# Reading a nanobody interface on an Aeromonas DUF2726 protein

An isoleucine on a β-strand marks this site, offering a hydrophobic side chain to lean against and a backbone available for hydrogen bonds. It belongs to the target, a DUF2726 domain-containing protein from Aeromonas.

Target sequence: MVFGMKNNNKKSAYISSVPLNPLEMVFLNWIFESVPGRVVFPKIKLTDFVKQNQAAGGIVGPARAKLNSFLFLEECCVDFLICDSSFNPICAIDLVGNKDGRSKTHERRKARALIEAGIRHAIIDPRGNPEEKKGLIRNFSK

Starting nanobody: EVQLVESGGGLVQAGGSLRLSCVASGIDFRRHPMAWYRQPPGNERDWVATIFDESTFYADSVKGRFTVSRDNAKNTLYLQMNSLEPEDTATYYCWDQTLGIWGQGTLVTVSS

In silico complex, binder last:
């Protein structure tokens, strides 16, 4: 946007941008096509939908271990979360290429936290056969 | 420790068959989408087949010749490869798509 020389005309300090990269946009459209009755949240933090189970007791380590687990969840996100119509989480999807180069330990710990919370997790390569990807989306979202 | 271990690779003549296995240890992978990939010499890993629940999917280059399956009692993923051609020569890997874990690979060599 070019501002003029007239009084009070100003160049905007901010502009809008598309919030998803091209592969993410294609994949989001596949989600809409595959499971049109579901709710989907792109780029959502684990702490928005996963919490530590304070009542479990289980193998609960020292207070420092509890803090480290909480801080870990704050660092994690998923590329897509699919929910039912009441917003209950069903499955989480991460795309290959968005998380490449991350610690394998970090990614495994994230996957296990999702499994423990009863949320299915898949790492899907958005390249390749679209019918395979749509089939995975439908099967995960059941 | 979670591990995936492939086996069943080897040298086979064109037109032959092999069955690859991938044994999971350290976790029950039966509810996970599992895939086979292959890496031809000097090339990138290419997708071969995927299985999740009862659904199977195949790359066009292997459709009708390869069959992916699993045995839940043995925590084992299989790839039955029929009508092998020299272009199928590659290291074959299994991949757990929930955990992001790859196996170490098993080499398949198809001679003319």
């Amino acid at each position: 946007m070019v501002f003029g020389m007239k009084n009070n005309n100003k160049k905007s300090a901010y502009i809008s941008s598309v919030p998803l990269n091209p592969l993410e946009m294609v994949f989001l459209n596949w989600i809409f096509e595959s499971v049109p009755g579901r709710v989907v949240f792109p780029k959502i933090k684990l702490t928005d939908f996963v919490k530590q189970n304070q009542a479990a007791g289980g193998i609960v380590g020292p207070a420092r271990a509890k803090l480290n687990s909480f801080l870990f969840l704050e660092e994690c996100c998923v590329d897509f979360l699919i929910c039912d119509s009441s917003f209950n989480p069903i499955c989480a999807i991460d795309l290959v290429g968005n998380k490449d180069g991350r610690s394998k330990t970090h990614e495994r710990r994230k996957a296990r936290a999702l499994i423990e919370a009863g949320i299915r997790h898949a790492i899907i390569d958005p390249r390749g056969n679209p019918e395979e990807k749509k089939g995975l989306i439908r099967n995960f979202s059941k | 420790e979670v591990q995936l271990v492939e086996s069943g690779g080897g040298l086979v003549q064109a037109g032959g068959s092999l069955r690859l296995s991938c044994v999971a240890s350290g976790i029950d992978f039966r509810r996970h989408p599992m895939a086979w990939y292959r890496q031809p010499p000097g090339n990138e890993r290419d997708w071969v087949a995927t299985i999740f629940d009862e659904s199977t999917f195949y790359a066009d280059s292997v459709k009708g010749r390869f069959t992916v399956s699993r045995d839940n009692a043995k925590n084992t993923l299989y790839l039955q490869m029929n009508s092998l051609e020299p272009e199928d020569t590659a290291t074959y890997y299994c991949w757990d798509q929930t955990l992001g874990i790859w196996g170490q690979g098993t080499l398949v060599t198809v001679s003319s």

That isoleucine is target I123, whose backbone pairs with binder Q97 in CDR3. CDR3 also reaches the helix carrying target R108, while CDR2 covers the helix carrying target E132 and L136. Numbering is sequential along each chain, with no antibody scheme.

All structures and outcomes here are computed, and none has been checked by experiment. Each mutant is built from, and compared with, the best design so far, called the reference. Swaps always refer to the binder.

## The flanking helices

The first mutant combines F57W in CDR2 with G100D in CDR3, and it greatly outperforms the starting design in silico. F57 lies against target E131 and E132, whereas the larger tryptophan covers E132, G135 and L136. G100 only grazes target I123; aspartate rests against it, forms a salt bridge with target K104 and makes a backbone hydrogen bond to target R108. Either swap could drive the gain, and both enter the reference.

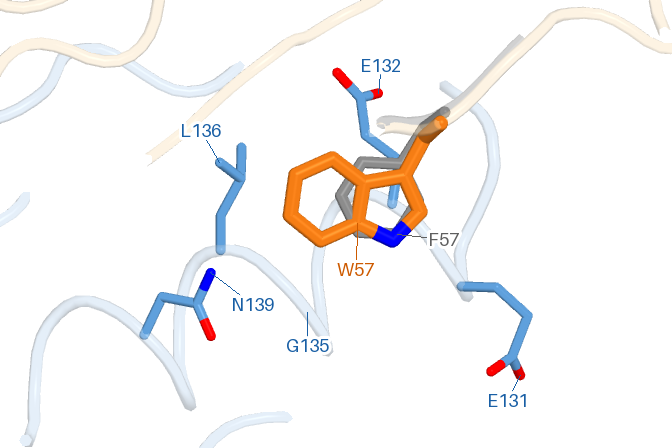
F57W near target E132, G135 and L136, with the old side chain gray, the new one orange and target residues blue. These views use one predicted model apiece and draw its polar contacts as dashes; the description keeps to bonds found in a majority of the models.

Pairing R31Q in CDR1 with W57L is predicted to impair binding severely. Glutamine would relieve a like-charge encounter with target R120, but leucine offers the helix much less surface than tryptophan. No reliable pose emerges, so blaming the missing ring remains an inference.

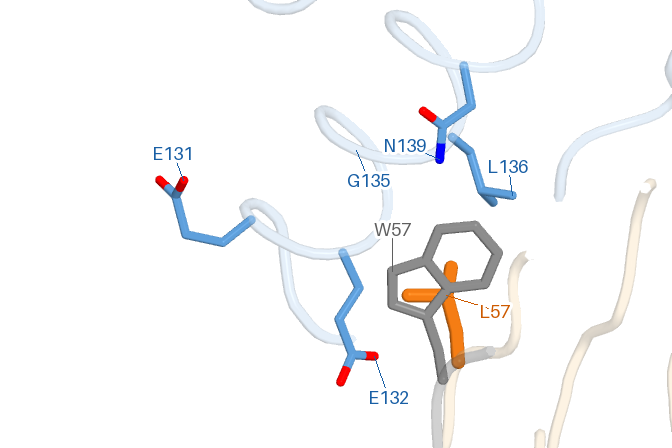
W57L beside target E132, G135 and L136.

## The central strand

Q97L, in CDR3, comes out far behind in the prediction. The backbones still pair at target I123, but leucine cannot make glutamine's additional side-chain hydrogen bond there. Contacts with target A122, N139 and I115 also disappear, suggesting that the disturbance spreads. The reference keeps Q97.

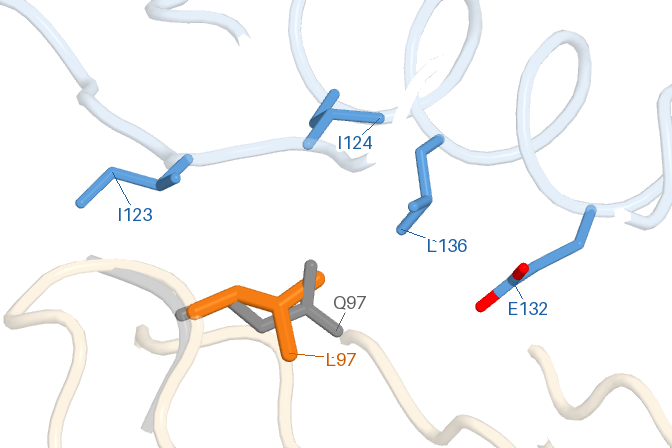
Q97L among target I123, I124, E132 and L136.

The CDR1 swap P33F underperforms in silico. Proline sits against target A122 and F140, and phenylalanine adds R120 and H121. However, the binder shifts, and despite some new contacts, its W47 and T50 lose their hydrogen bonds to target E132. The ring seems too bulky for the original seating.

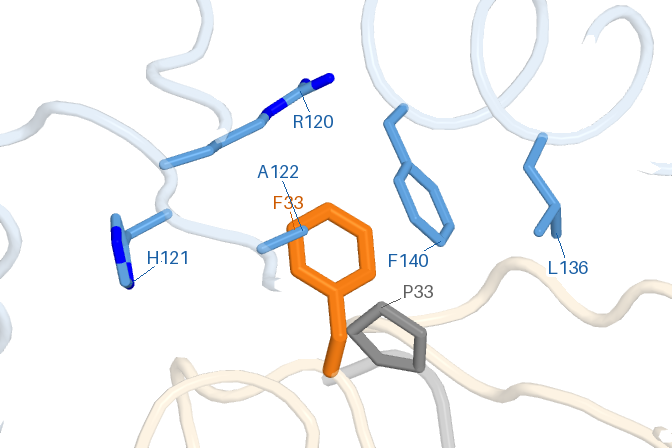
P33F with target R120, H121, A122 and F140.

Together, the CDR3 swaps W95F and T98H are predicted to be strongly deleterious. In the reference, W95 brushes target V96 and I123, while T98 touches target I115 and hydrogen-bonds to H121 through both backbone and side chain. The mutant cannot be placed with confidence. Histidine may fail to mimic threonine's short hydroxyl, though neither swap is isolated.

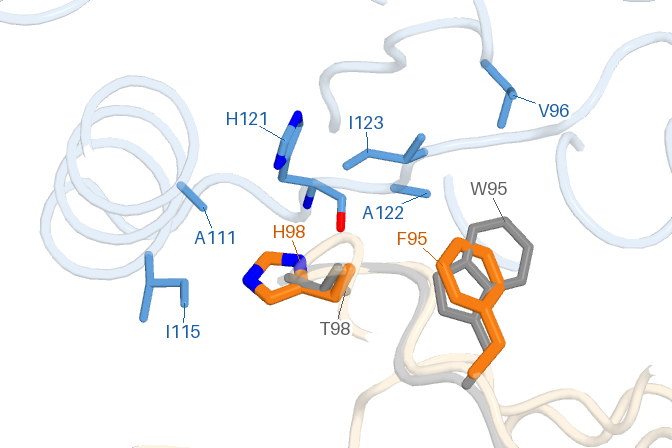
W95F and T98H near target V96, I115, H121 and I123.

## CDR3 and its neighbouring helix

L99F, also in CDR3, is expected to enhance affinity. Leucine contributes only a backbone hydrogen bond to target R108. Phenylalanine keeps it and settles among target R108, A111, R112 and I115, where hydrophobic side chains and the aliphatic stems of arginines plausibly cradle a ring. This mutant becomes the reference.

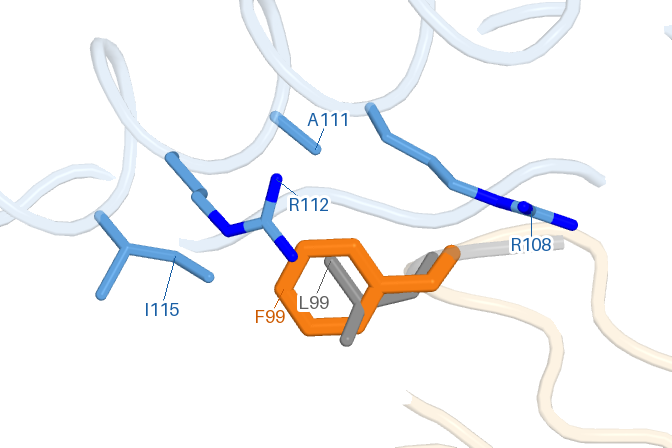
L99F against target R108, A111, R112 and I115.

Next door, D100I underperforms by a wide margin in silico. Aspartate touches target I123 and pairs with the positive charge of target K104. Isoleucine might preserve the former contact but cannot form a salt bridge, and the prediction finds no dependable arrangement. The charge probably matters.

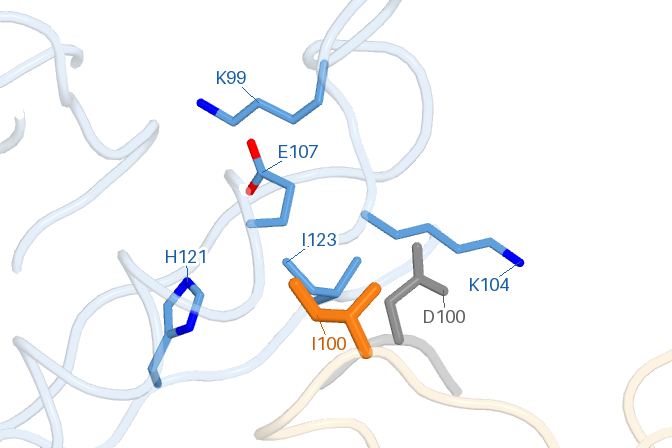
D100I near target K104, H121 and I123.

## The helical faces and the strand between them

A mutant carrying F52W in CDR2 and I101T in CDR3 falls far behind in the prediction. Tryptophan meets the same target residues as phenylalanine: R120, L136, N139 and F140. Threonine trades packing against target R108 for a hydrogen bond. Elsewhere, binder S55 loses its hydrogen bond to target N139, and binder D100 its salt bridge. These losses may explain the result, but cannot be assigned to either swap.

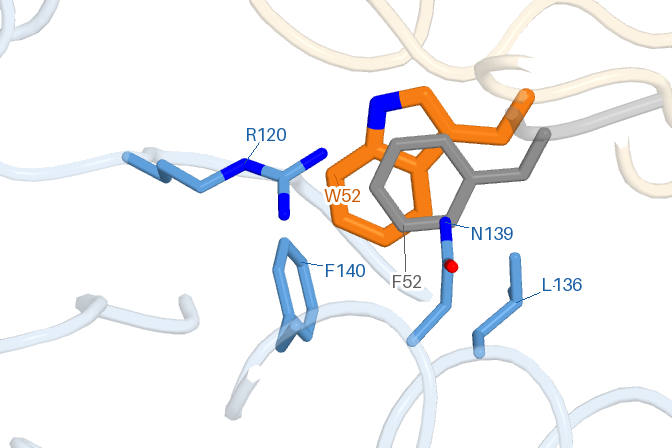
F52W beside target R120, L136, N139 and F140.

Q97M is predicted to be neutral. Methionine retains the backbone pairing with target I123 and, like leucine, gives up the side-chain hydrogen bond. Unlike leucine, it gains contact with target I124, which may compensate. Glutamine stays in the reference.

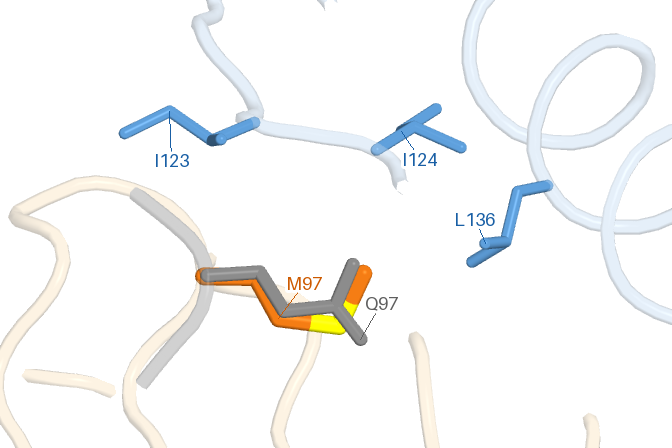
Q97M with target I123, I124 and L136.

At the same position, Q97I is expected to reduce affinity sharply. No convincing complex is modelled. Isoleucine lacks the amide that bonds to target I123, but so does methionine, so shape is the likelier problem: a short, branched side chain may crowd the paired backbones.

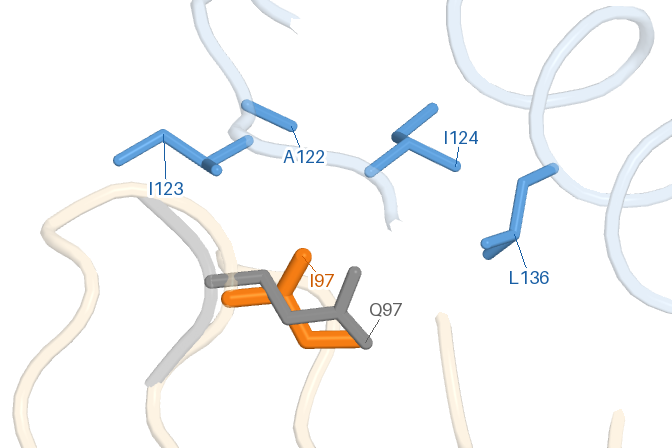
Q97I laid onto the reference pose, near target A122, I123 and I124.

Combining W57D with Q97L is predicted to impair binding heavily. Aspartate would replace a broad ring with a negative charge beside target E132, and leucine again removes a hydrogen bond to target I123. The pose is unresolved, and since Q97L is already costly alone in an earlier reference, the share due to W57D is unknown.

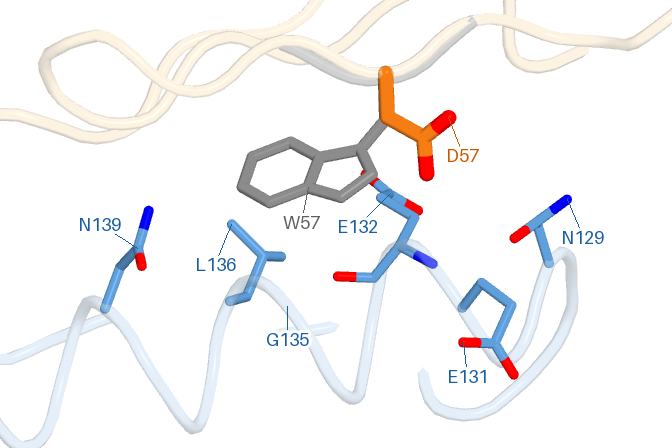
W57D overlaid on the reference pose, near target E131, E132 and L136.

R31F with Q97D comes out far behind in the prediction. R31 makes a backbone hydrogen bond to target R120 despite their like charges, and phenylalanine would remove that repulsion. Aspartate may be too short to reproduce glutamine's bond to target I123, but without a trustworthy pose the cause stays open.

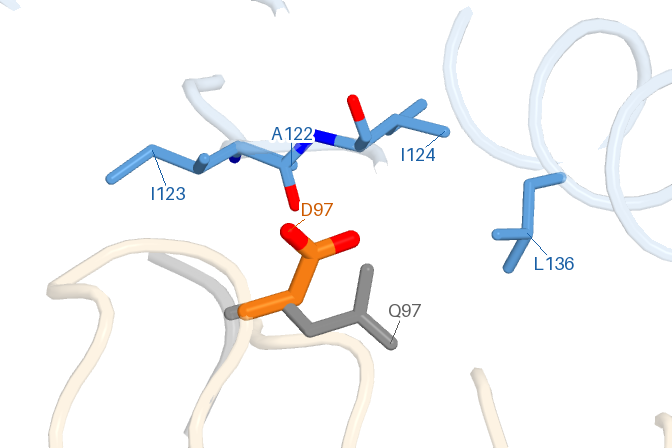
Q97D placed on the reference pose, beside target A122, I123 and I124.

## Side chains across the two helices

F52Y is predicted to improve binding. Tyrosine keeps the ring against target L136, N139 and F140 and drops the contact with R120. Its hydroxyl shows no new hydrogen bond, so the contacts do not explain the gain. Y52 is carried forward.

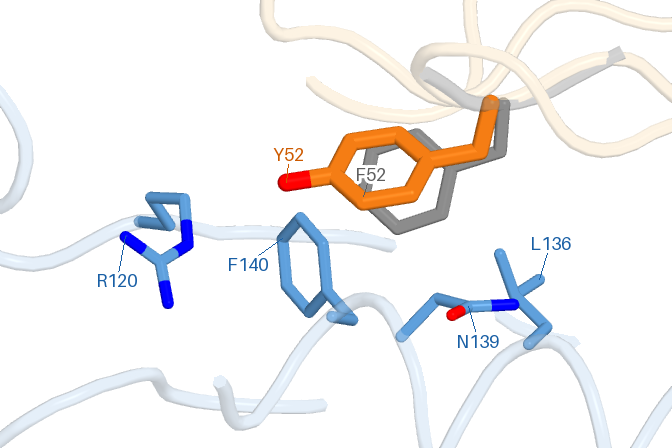
F52Y among target R120, L136, N139 and F140.

With F29I in CDR1 and I101F in CDR3, the next mutant comes out ahead in the prediction. Position 29 has no persistent target contact before or after, while position 101 leans on target R108 in both designs. An aromatic ring may suit arginine's flat, charged group, although F29I could act through loop shape. Both swaps join the reference.

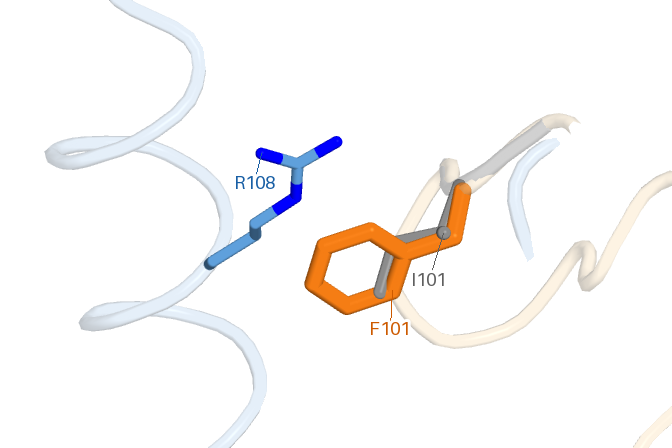
I101F beside target R108.

F99Q is predicted to be highly deleterious. The backbone hydrogen bond to target R108 survives, but packing against R108, A111, R112 and I115 vanishes. Binder T98 regains contact with target I115 and H121, apparently too little to compensate. As with leucine, the comparison suggests that this patch favors a broad hydrophobic ring.

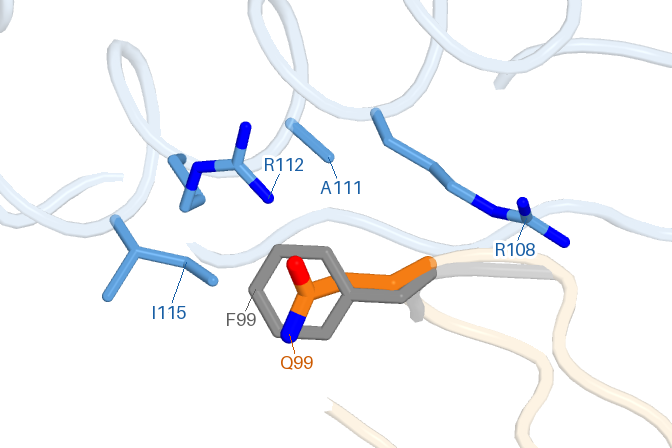
F99Q with target R108, A111, R112 and I115.

Joining S55E in CDR2 to T98I is expected to reduce affinity greatly. Both swaps remove small hydroxyl side chains: S55 hydrogen-bonds to target N139, and T98 to the backbone of target H121. The mutant's placement is uncertain, and either loss could be responsible.

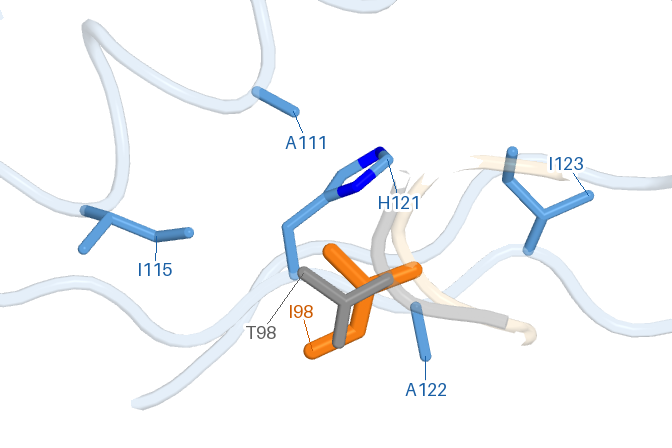
T98I superimposed on the reference pose, near target I115, H121 and I123.

Y52K underperforms badly in silico. Tyrosine covers target L136, N139 and F140, whereas the lysine mutant yields no credible binding mode. A flexible cation is probably a poor match for this largely hydrophobic patch near target R120, and the reference is unchanged.

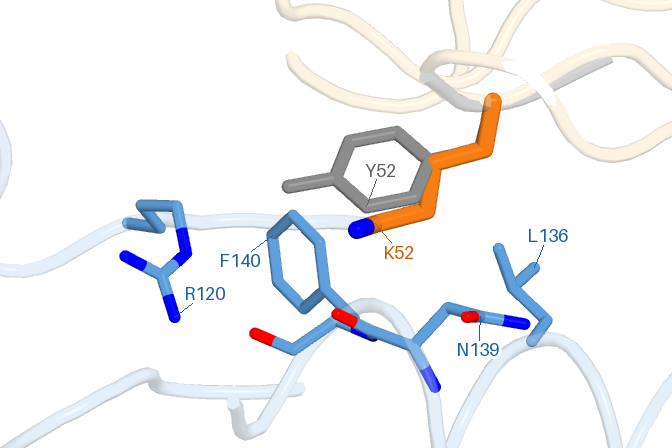
Y52K laid onto the reference pose, near target R120, L136, N139 and F140.

## The whole interface

The best design carries F29I, F52Y, F57W, L99F, G100D and I101F. It far outperforms the start in silico, with a confidently predicted interface.

Final sequence: EVQLVESGGGLVQAGGSLRLSCVASGIDIRRHPMAWYRQPPGNERDWVATIYDESTWYADSVKGRFTVSRDNAKNTLYLQMNSLEPEDTATYYCWDQTFDFWGQGTLVTVSS

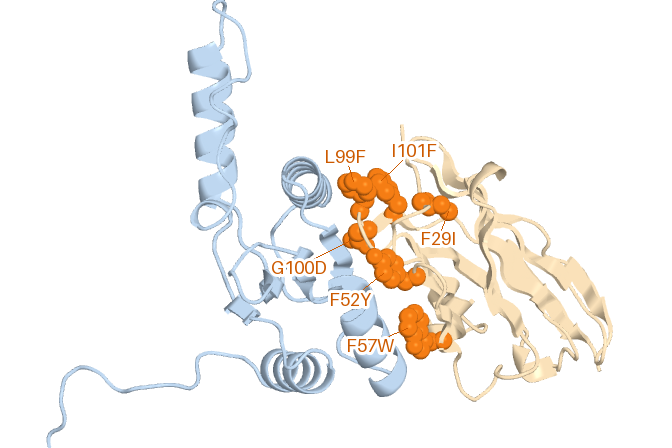
The final complex, with the target pale blue, the binder pale orange and side chains that differ from the start as orange spheres.

The predictions favor a binder that hydrogen-bonds to the target strand and covers the flanking helices with aromatic rings. At the strand, binder position 97 pairs with target I123 and suits a long, flexible glutamine or methionine, while T98 bonds to target H121. On one side, binder F99 covers the patch from target R108 to I115, D100 supplies a negative charge for target K104, and F101 rests on target R108. On the other, binder Y52 and W57 surround target L136, supported by compact P33 and the hydroxyls of T50 and S55. The evidence for W57, F101, T98 and S55 comes only from paired swaps.

The predictions disfavor leucine or isoleucine at binder position 97, a bulky ring at 33, lysine at 52, and loss of either the ring at 99 or the charge at 100.